# Reading the interface of a minibinder for a tetratricopeptide repeat protein

The target is a tetratricopeptide repeat-containing protein from Streptosporangiaceae.

Target sequence: MIQGRDGSSDFSANESGKPDGDVYDWFQRGSRLLKEGSPAAAAALLERAAEAEPESRSIREALARAQFNSRQYAQAVDSFRQIVAANPAEDYAYYGLGLALWRTGDMEAAQEPLAIAVAMRPDQRHYVTALNSVRATLRARRAAS

The site on it combines helical surface with a short loop, and the binder set against it is a 66-residue minibinder.

Starting binder sequence: SETIPEMIRRHARYLRNARELGVPAASVRRLAESQGRYTRKQMKKLGLGGSPLTEREIAEIKLEMA

A model of the two together, with the target as the first chain:
Amino acid sequence: MIQGRDGSSDFSANESGKPDGDVYDWFQRGSRLLKEGSPAAAAALLERAAEAEPESRSIREALARAQFNSRQYAQAVDSFRQIVAANPAEDYAYYGLGLALWRTGDMEAAQEPLAIAVAMRPDQRHYVTALNSVRATLRARRAAS
Amino acid sequence: SETIPEMIRRHARYLRNARELGVPAASVRRLAESQGRYTRKQMKKLGLGGSPLTEREIAEIKLEMA
């Protein structure tokens, strides 16, 4: 929904500027937008926050979710890879990486991070379901070929 | 909160489970290397020099990974 020409002063009309505030403000606003179902707008703010604090796990996690939820799957793959590179015990990030790779069409590449997520948390039903689904699909494709 | 030795044991369990789930050996080795880097980073943050583990704890981790 777009306002008229007077509405051109909103965030989307600020072509050369950066969003107002500092990294904390960008993170809080982006997190709120993500929770409220505006993941593309959330990703834009969270990208700025991640640029300002590239070592922040919380910002990178929020960014990865926003990218995934706004269908920016290639960017989500990159963000989830950065999370697991920084902390190799982040089961949700392996799960997110697997789902993002699946959405890019690379089910072969999705298997390994999903298996690692299950290895960490075999009690998480949705991890096991995702792994089983990817493996069953790949097995069926190989049998048909 | 989790101690460094407890974290190392937990990480070793993940490696064993990954092998059992069919993760290729090269990928398990890469995960182990990443876990090692993370452990060293956590020790540095805590001001720990040298090994955080006793001989018994090292033996227990090796047994867990077997």

The target's helices contribute Ala86, Tyr94, Glu112, Arg135 and a nonpolar patch made of Ala115, Ile116, Val118, Ala119 and Met120. Its loop adds Asn87, Pro88 and Ala89. Every structure and outcome here is a computer prediction, with nothing measured. Each design is made from the best design so far and compared with it, and swaps are always in the binder.

## 1. Leu31→Ala

Leu31, on the binder's second helix, only grazes the target's Pro88, Tyr94 and Ile116. Can alanine stand in for it?

Predicted affinity is far lower, and the swap is dropped. No reliable bound arrangement emerges. Light as its contacts look, leucine may fill a nonpolar space that a methyl group leaves empty.

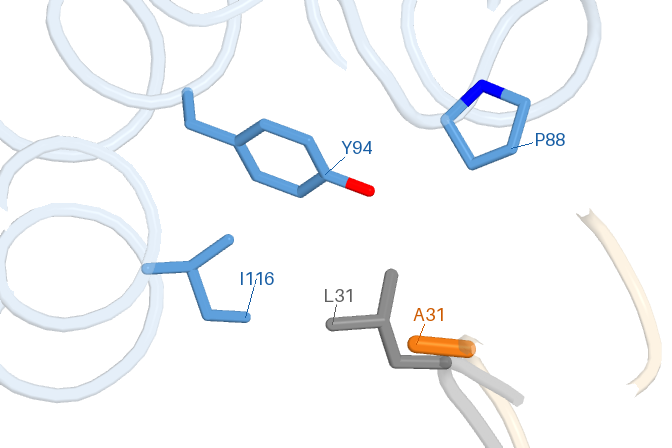
Leu31→Ala laid onto the earlier pose, with the old side chain gray, the new one orange, and target Pro88, Tyr94 and Ile116 blue. Dashes in these pictures mark polar contacts in a single prediction; the text follows the consensus of the predictions, so the two can differ.

## 2. Tyr38→Asn + Glu55→Ala

Tyr38, on the binder's second helix, rests against target Asn87 and Pro88, while Glu55, on its third, has no lasting contact with the target. What happens when both shrink, to asparagine and alanine?

The pair ranks higher and becomes the best design so far. Asn38 touches only Pro88, Ala55 makes no steady contact, and binder Leu21 picks up target Ala115. This comparison alone cannot say which swap is responsible.

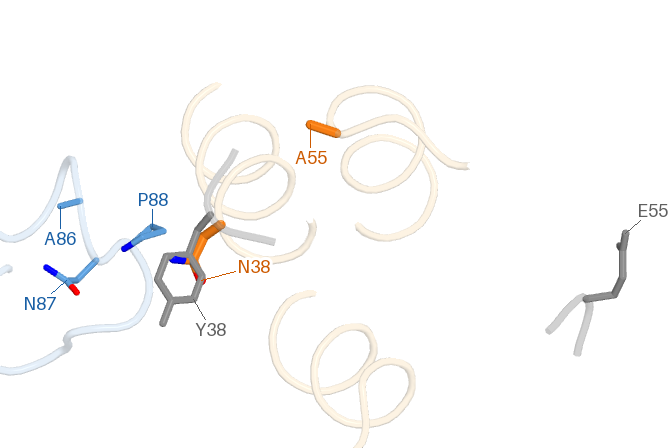
Tyr38→Asn + Glu55→Ala, with target Ala86, Asn87 and Pro88.

## 3. Asn38→Met

Binder Asn38 now leans on target Pro88. Does a longer, nonpolar methionine change anything?

The swap is predicted to be tolerated, ranking about the same, so asparagine stays. Met38 reaches target Ala89 as well as Pro88, but an added contact need not bring a net gain.

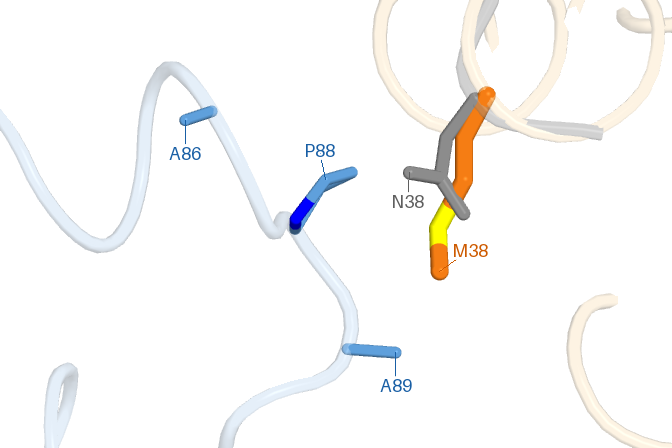
Asn38→Met beside target Ala86, Pro88 and Ala89.

## 4. Leu21→Ser + Leu31→Asn

Leu21, on the binder's first helix, covers target Ala115, Val118 and Ala119, and its backbone hydrogen-bonds to Arg135. Binder Leu31 sits against target Ile116. Can both leucines turn polar?

This design ranks far worse and cannot be placed on the target with confidence. Serine and asparagine are probably poor partners for so nonpolar a surface, though their effects cannot be separated.

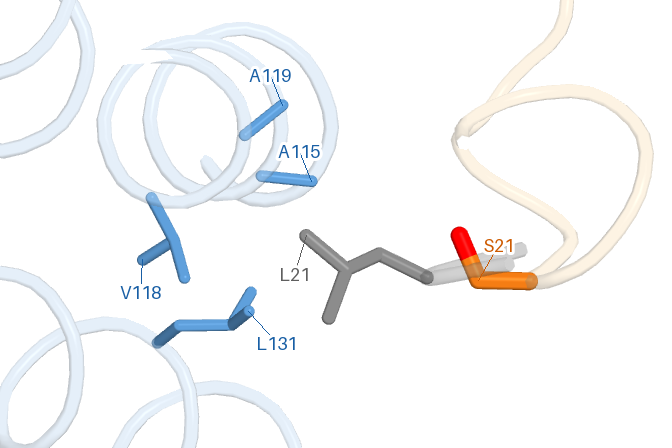
Leu21→Ser overlaid on the earlier pose, near target Ala115, Val118 and Ala119.

## 5. Asn17→Tyr

Asn17, on the binder's first helix, touches target Ala119 and hydrogen-bonds to its backbone. How does an aromatic ring compare?

It ranks lower. Tyr17 contacts target Ala119 and Pro122, but the hydrogen bond is gone. Elsewhere, binder Tyr14 gains contact with Ala119, and binder Gln35 bonds to the backbone of target Pro88. These additions apparently do not repay the loss.

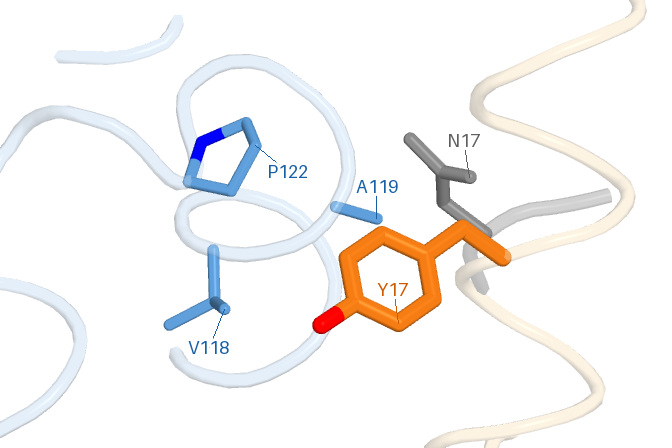
Asn17→Tyr with target Val118, Ala119 and Pro122.

## 6. Leu21→Pro

Binder Leu21 meets target Ala115, Val118 and Ala119 with its side chain, and Arg135 with its backbone. Will proline, also nonpolar, serve?

The swap is predicted to be severely damaging, and the complex has no dependable pose. Proline lacks the backbone hydrogen that a helix uses, so it may distort the first helix as well as giving up leucine's reach.

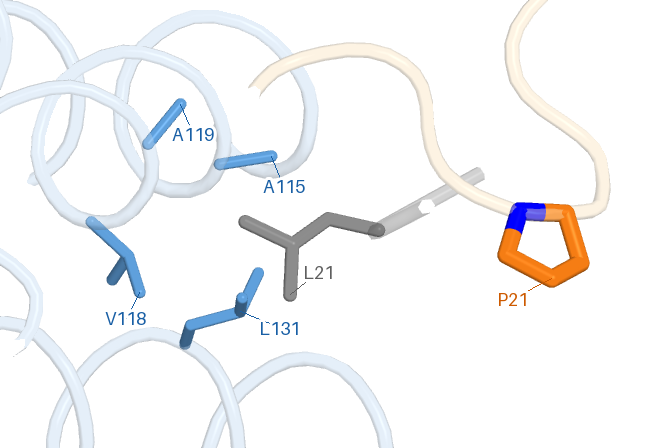
Leu21→Pro set on the earlier pose, beside target Ala115, Val118 and Ala119.

## 7. Pro24→Ala + Ser27→Lys

Pro24, in a binder loop, brushes target Glu112. Ser27, on the binder's second helix, touches and hydrogen-bonds to that glutamate. What do alanine in the loop and a positive lysine near the acid bring?

Predicted affinity is much lower, with no trustworthy placement of the binder. Opposite charges need suitable geometry to pair, and lysine may be too long here. Losing the proline could also loosen the loop.

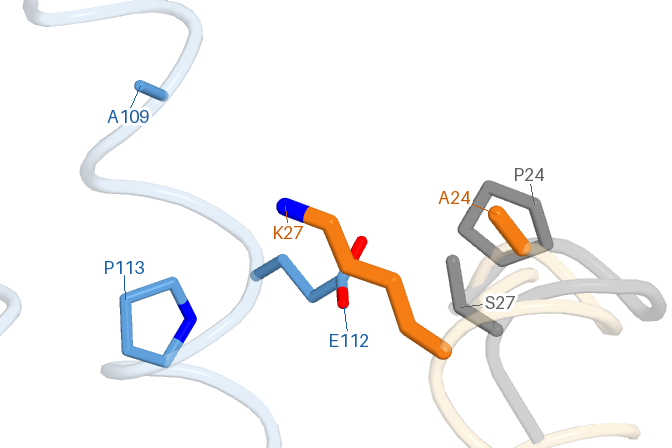
Pro24→Ala + Ser27→Lys laid onto the earlier pose, with target Ala109, Glu112 and Pro113.

## 8. Asn17→Val

Binder Asn17 lies against target Ala119 and bonds to its backbone. Is valine, similar in size but nonpolar, a substitute?

The design ranks far lower. Val17 still touches Ala119 but, like tyrosine, makes no hydrogen bond, which suggests that the bond matters. Valine's branching close to the backbone also suits helices poorly and may add to the cost.

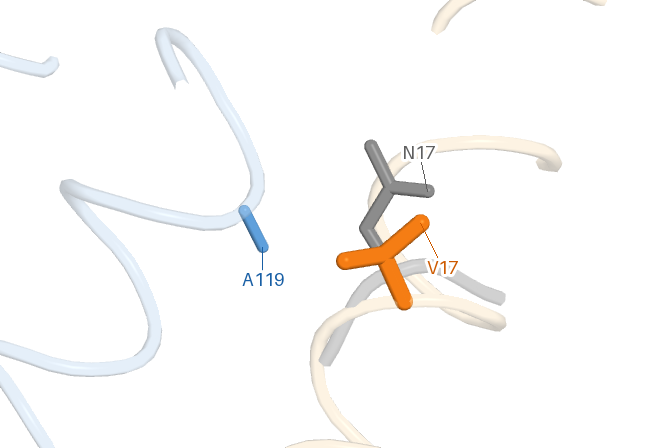
Asn17→Val next to target Ala119.

## 9. Tyr14→Leu + Ser27→Asn

Tyr14, on the binder's first helix, presses on target Met120, and binder Ser27 bonds to target Glu112. Leucine can still pack and asparagine can still hydrogen-bond, so how does the pair fare?

It is computed to be strongly unfavorable, and the binding geometry becomes uncertain. Shape may matter as much as chemical class here, but either swap could account for the drop.

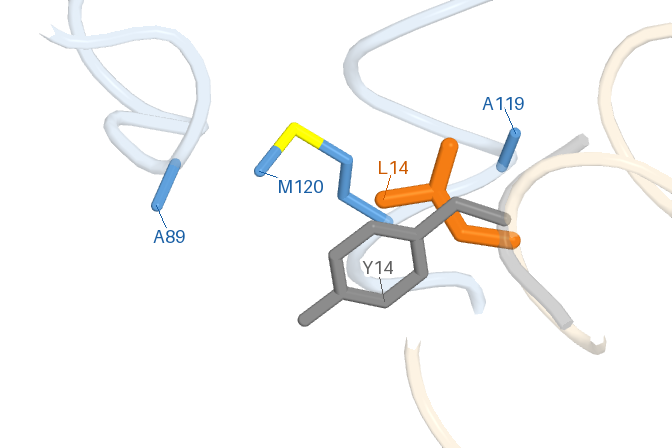
Tyr14→Leu with target Ala89, Ala119 and Met120.

## 10. Leu21→Tyr

Target Ala115, Val118 and Ala119 lie beneath binder Leu21. What if a larger, aromatic side chain covers them?

Tyrosine ranks far worse and yields no convincing complex. Its rigid ring and hydroxyl may not fit where leucine does. Taken with proline, it points to a need for leucine's particular size and shape.

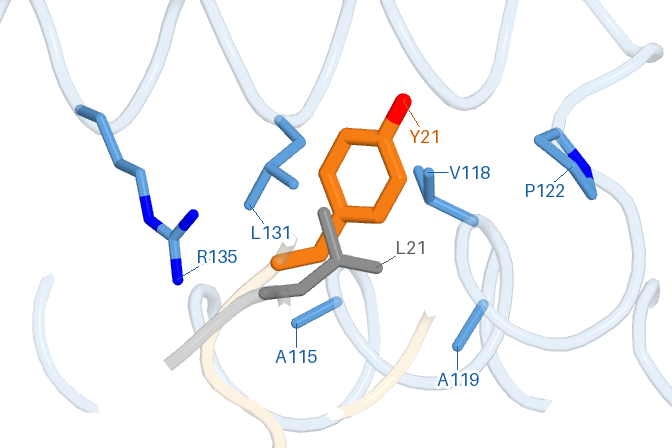
Leu21→Tyr among target Ala115, Val118, Ala119 and Arg135.

## 11. Asn17→Gln + Leu21→Arg

Binder Asn17 and Leu21 both touch target Ala119, with hydrogen bonds to its backbone and to target Arg135, respectively. What follows from a longer amide at the first position and a positive charge at the second?

The result is a far lower predicted affinity, without a settled pose. Arginine would put charge on a nonpolar patch near the target's own arginine, and glutamine may overshoot the backbone bond. Neither explanation is tested alone.

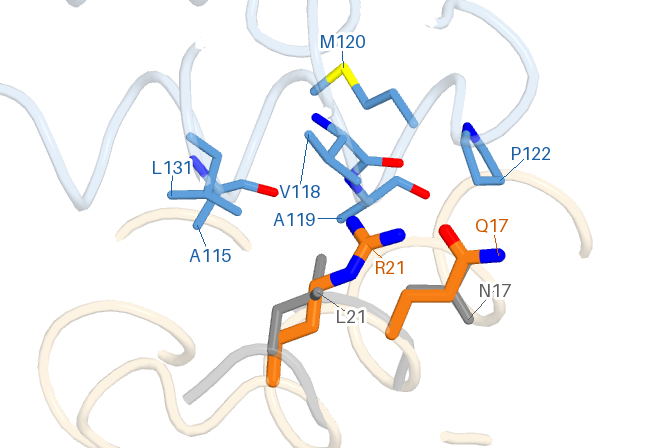
Asn17→Gln + Leu21→Arg overlaid on the earlier pose, near target Ala115, Val118, Ala119 and Met120.

## 12. His11→Tyr

His11, on the binder's first helix, scarcely reaches target Ala89. What does a bigger ring do?

This design ranks worse. Tyr11 settles against Ala89, but binder Ser34 loses its contact with target Pro88. The added bulk may gain one contact on the loop at the expense of another.

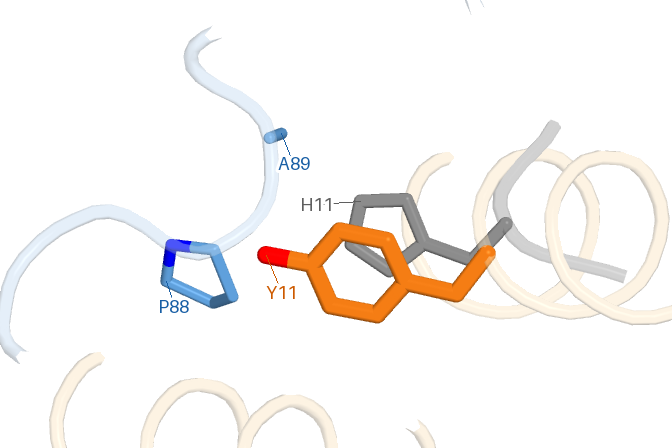
His11→Tyr beside target Pro88 and Ala89.

## 13. Arg9→Ala + Pro24→Ser

Arg9, on the binder's first helix, has no regular partner on the target, and binder Pro24 only skims target Glu112. Do alanine and serine make a difference at such positions?

They are predicted to be highly damaging. Ala9 still has no steady contact and Ser24 still skims Glu112, yet the binder shifts on the target. The local contacts do not explain this; a change in the binder's own shape is one possibility.

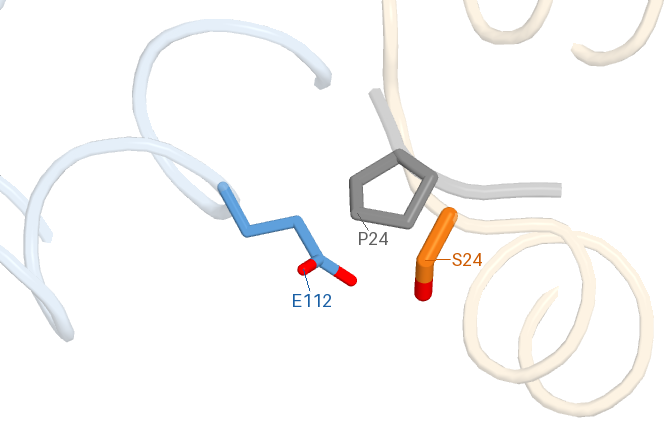
Pro24→Ser near target Glu112.

## 14. Pro24→Val + Leu31→Phe

Binder Pro24 lightly touches target Glu112, and binder Leu31 rests on target Ile116. How do valine and phenylalanine, both still nonpolar, perform?

The design ranks much lower, and its position on the target is unresolved. Phenylalanine may crowd the space around Ile116, valine may reshape the loop, or both.

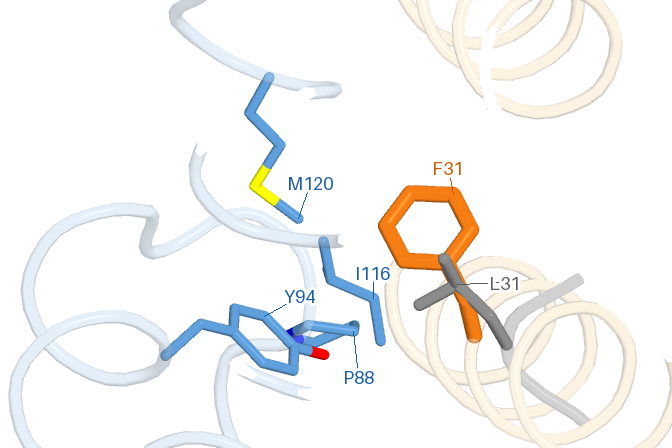
Leu31→Phe set on the earlier pose, with target Pro88, Tyr94, Ile116 and Met120.

## 15. Leu31→Glu + Ser34→Thr

On the binder's second helix, Leu31 meets target Ile116 and Ser34 meets target Pro88. Can this face take an acid and an extra methyl group?

The combination is computed to be very unfavorable, with no reliable pose to inspect. Burying a charge beside isoleucine is a likely cost, although threonine's share is unknown.

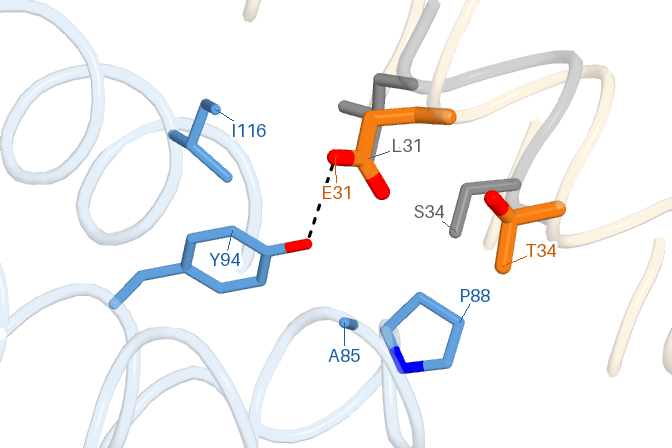
Leu31→Glu + Ser34→Thr with target Ala85, Pro88, Tyr94 and Ile116.

## 16. Val23→Met

Val23, in a binder loop, lies against target Glu112. What comes of methionine's longer reach?

Predicted affinity is lower. Met23 contacts target Ala115 and Ile116 instead, while binder Leu21 loses Ala115. The two binder side chains may be competing for the same surface.

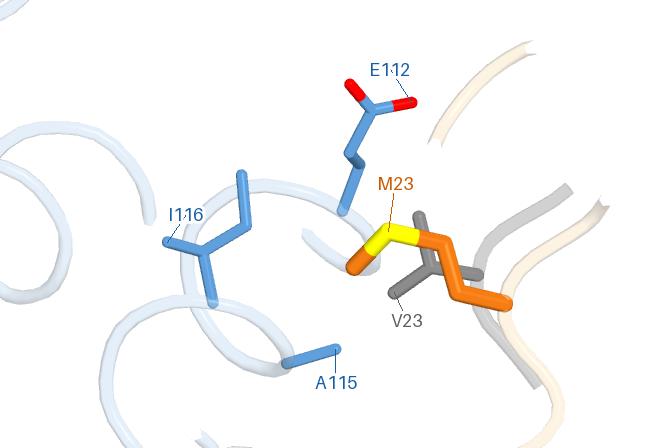
Val23→Met near target Glu112, Ala115 and Ile116.

## 17. Asn38→Tyr

Binder Asn38 touches only target Pro88. What happens if the original tyrosine returns while the binder keeps Ala55?

The swap is predicted to be advantageous and is carried forward. Tyr38 again spans target Asn87 and Pro88, probably because its broad ring lies well along the loop.

This design differs from the start only by Glu55→Ala, so that swap earns the credit for the gain in design 2. No direct contact explains it, though alanine may steady the binder's third helix.

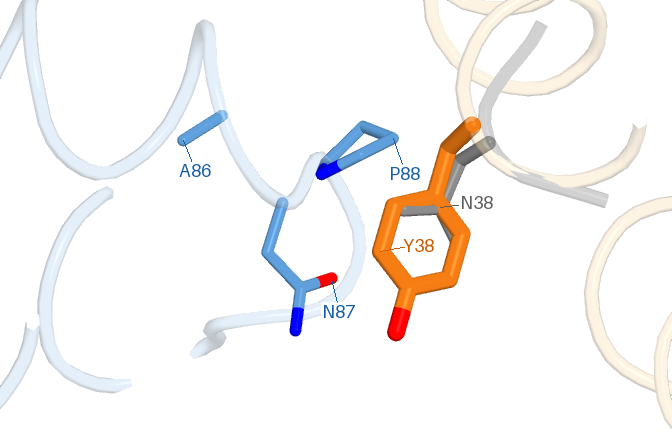
Asn38→Tyr beside target Ala86, Asn87 and Pro88.

## 18. Gln35→Met

Gln35, on the binder's second helix, sits against target Pro88. How does methionine, of similar length but without the amide, compare?

It ranks higher and is kept. Met35 contacts the same proline, so the likely difference is chemical: a nonpolar side chain matches proline's hydrocarbon ring and sheds water more cheaply than an amide.

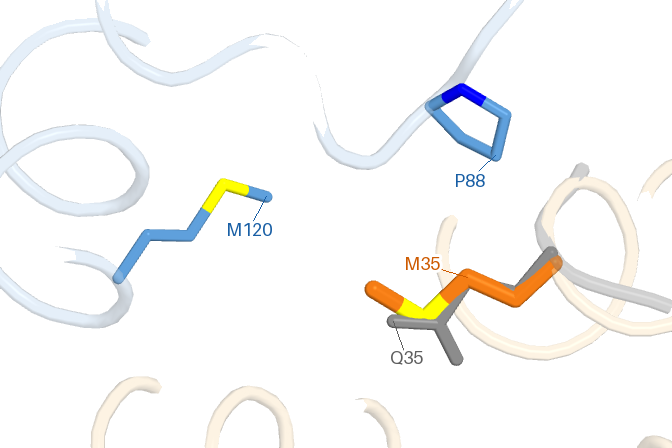
Gln35→Met with target Pro88 and Met120.

## What this target wants from a binder

The best design overall is design 18, which carries Gln35→Met + Glu55→Ala. It ranks far better than the start, and its interface is predicted with confidence.

Final binder sequence: SETIPEMIRRHARYLRNARELGVPAASVRRLAESMGRYTRKQMKKLGLGGSPLTAREIAEIKLEMA

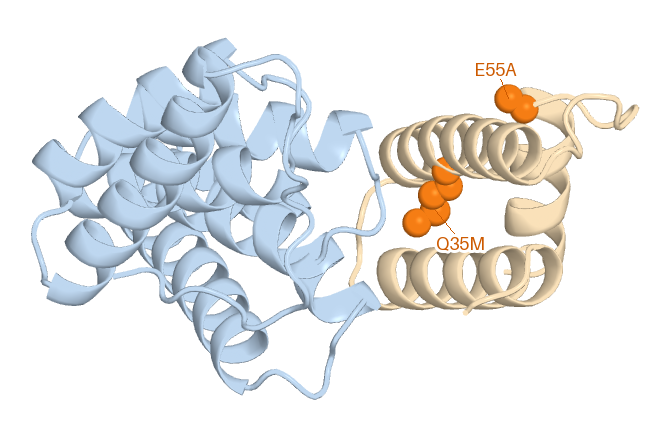
The whole final complex, with the target pale blue, the binder pale orange and the side chains that differ from the start as orange spheres.

On the binder's first helix, the predictions favor Leu21 over target Val118 and Ala119, with its backbone bonded to Arg135, and an asparagine at 17 to hydrogen-bond to the backbone of Ala119. On the second helix, they favor leucine at 31 against target Ile116, methionine at 35 on Pro88, and tyrosine at 38 across Asn87 and Pro88. Away from the interface, they prefer alanine to glutamate at binder position 55.

The binder's Tyr14, Ser27 and Ser34 complete the modelled interface, meeting target Met120, Glu112 and Pro88, respectively. These and the binder's loop residue Pro24 are changed only in paired swaps, so the case for keeping each is less certain.

The predictions argue against shrinking Leu31, placing proline or tyrosine at 21, or giving up the hydrogen bond at 17. Designs with polar or charged replacements for either leucine also rank poorly, as do those with extra bulk at binder positions 11 or 23, where a new contact comes with the loss of an existing one.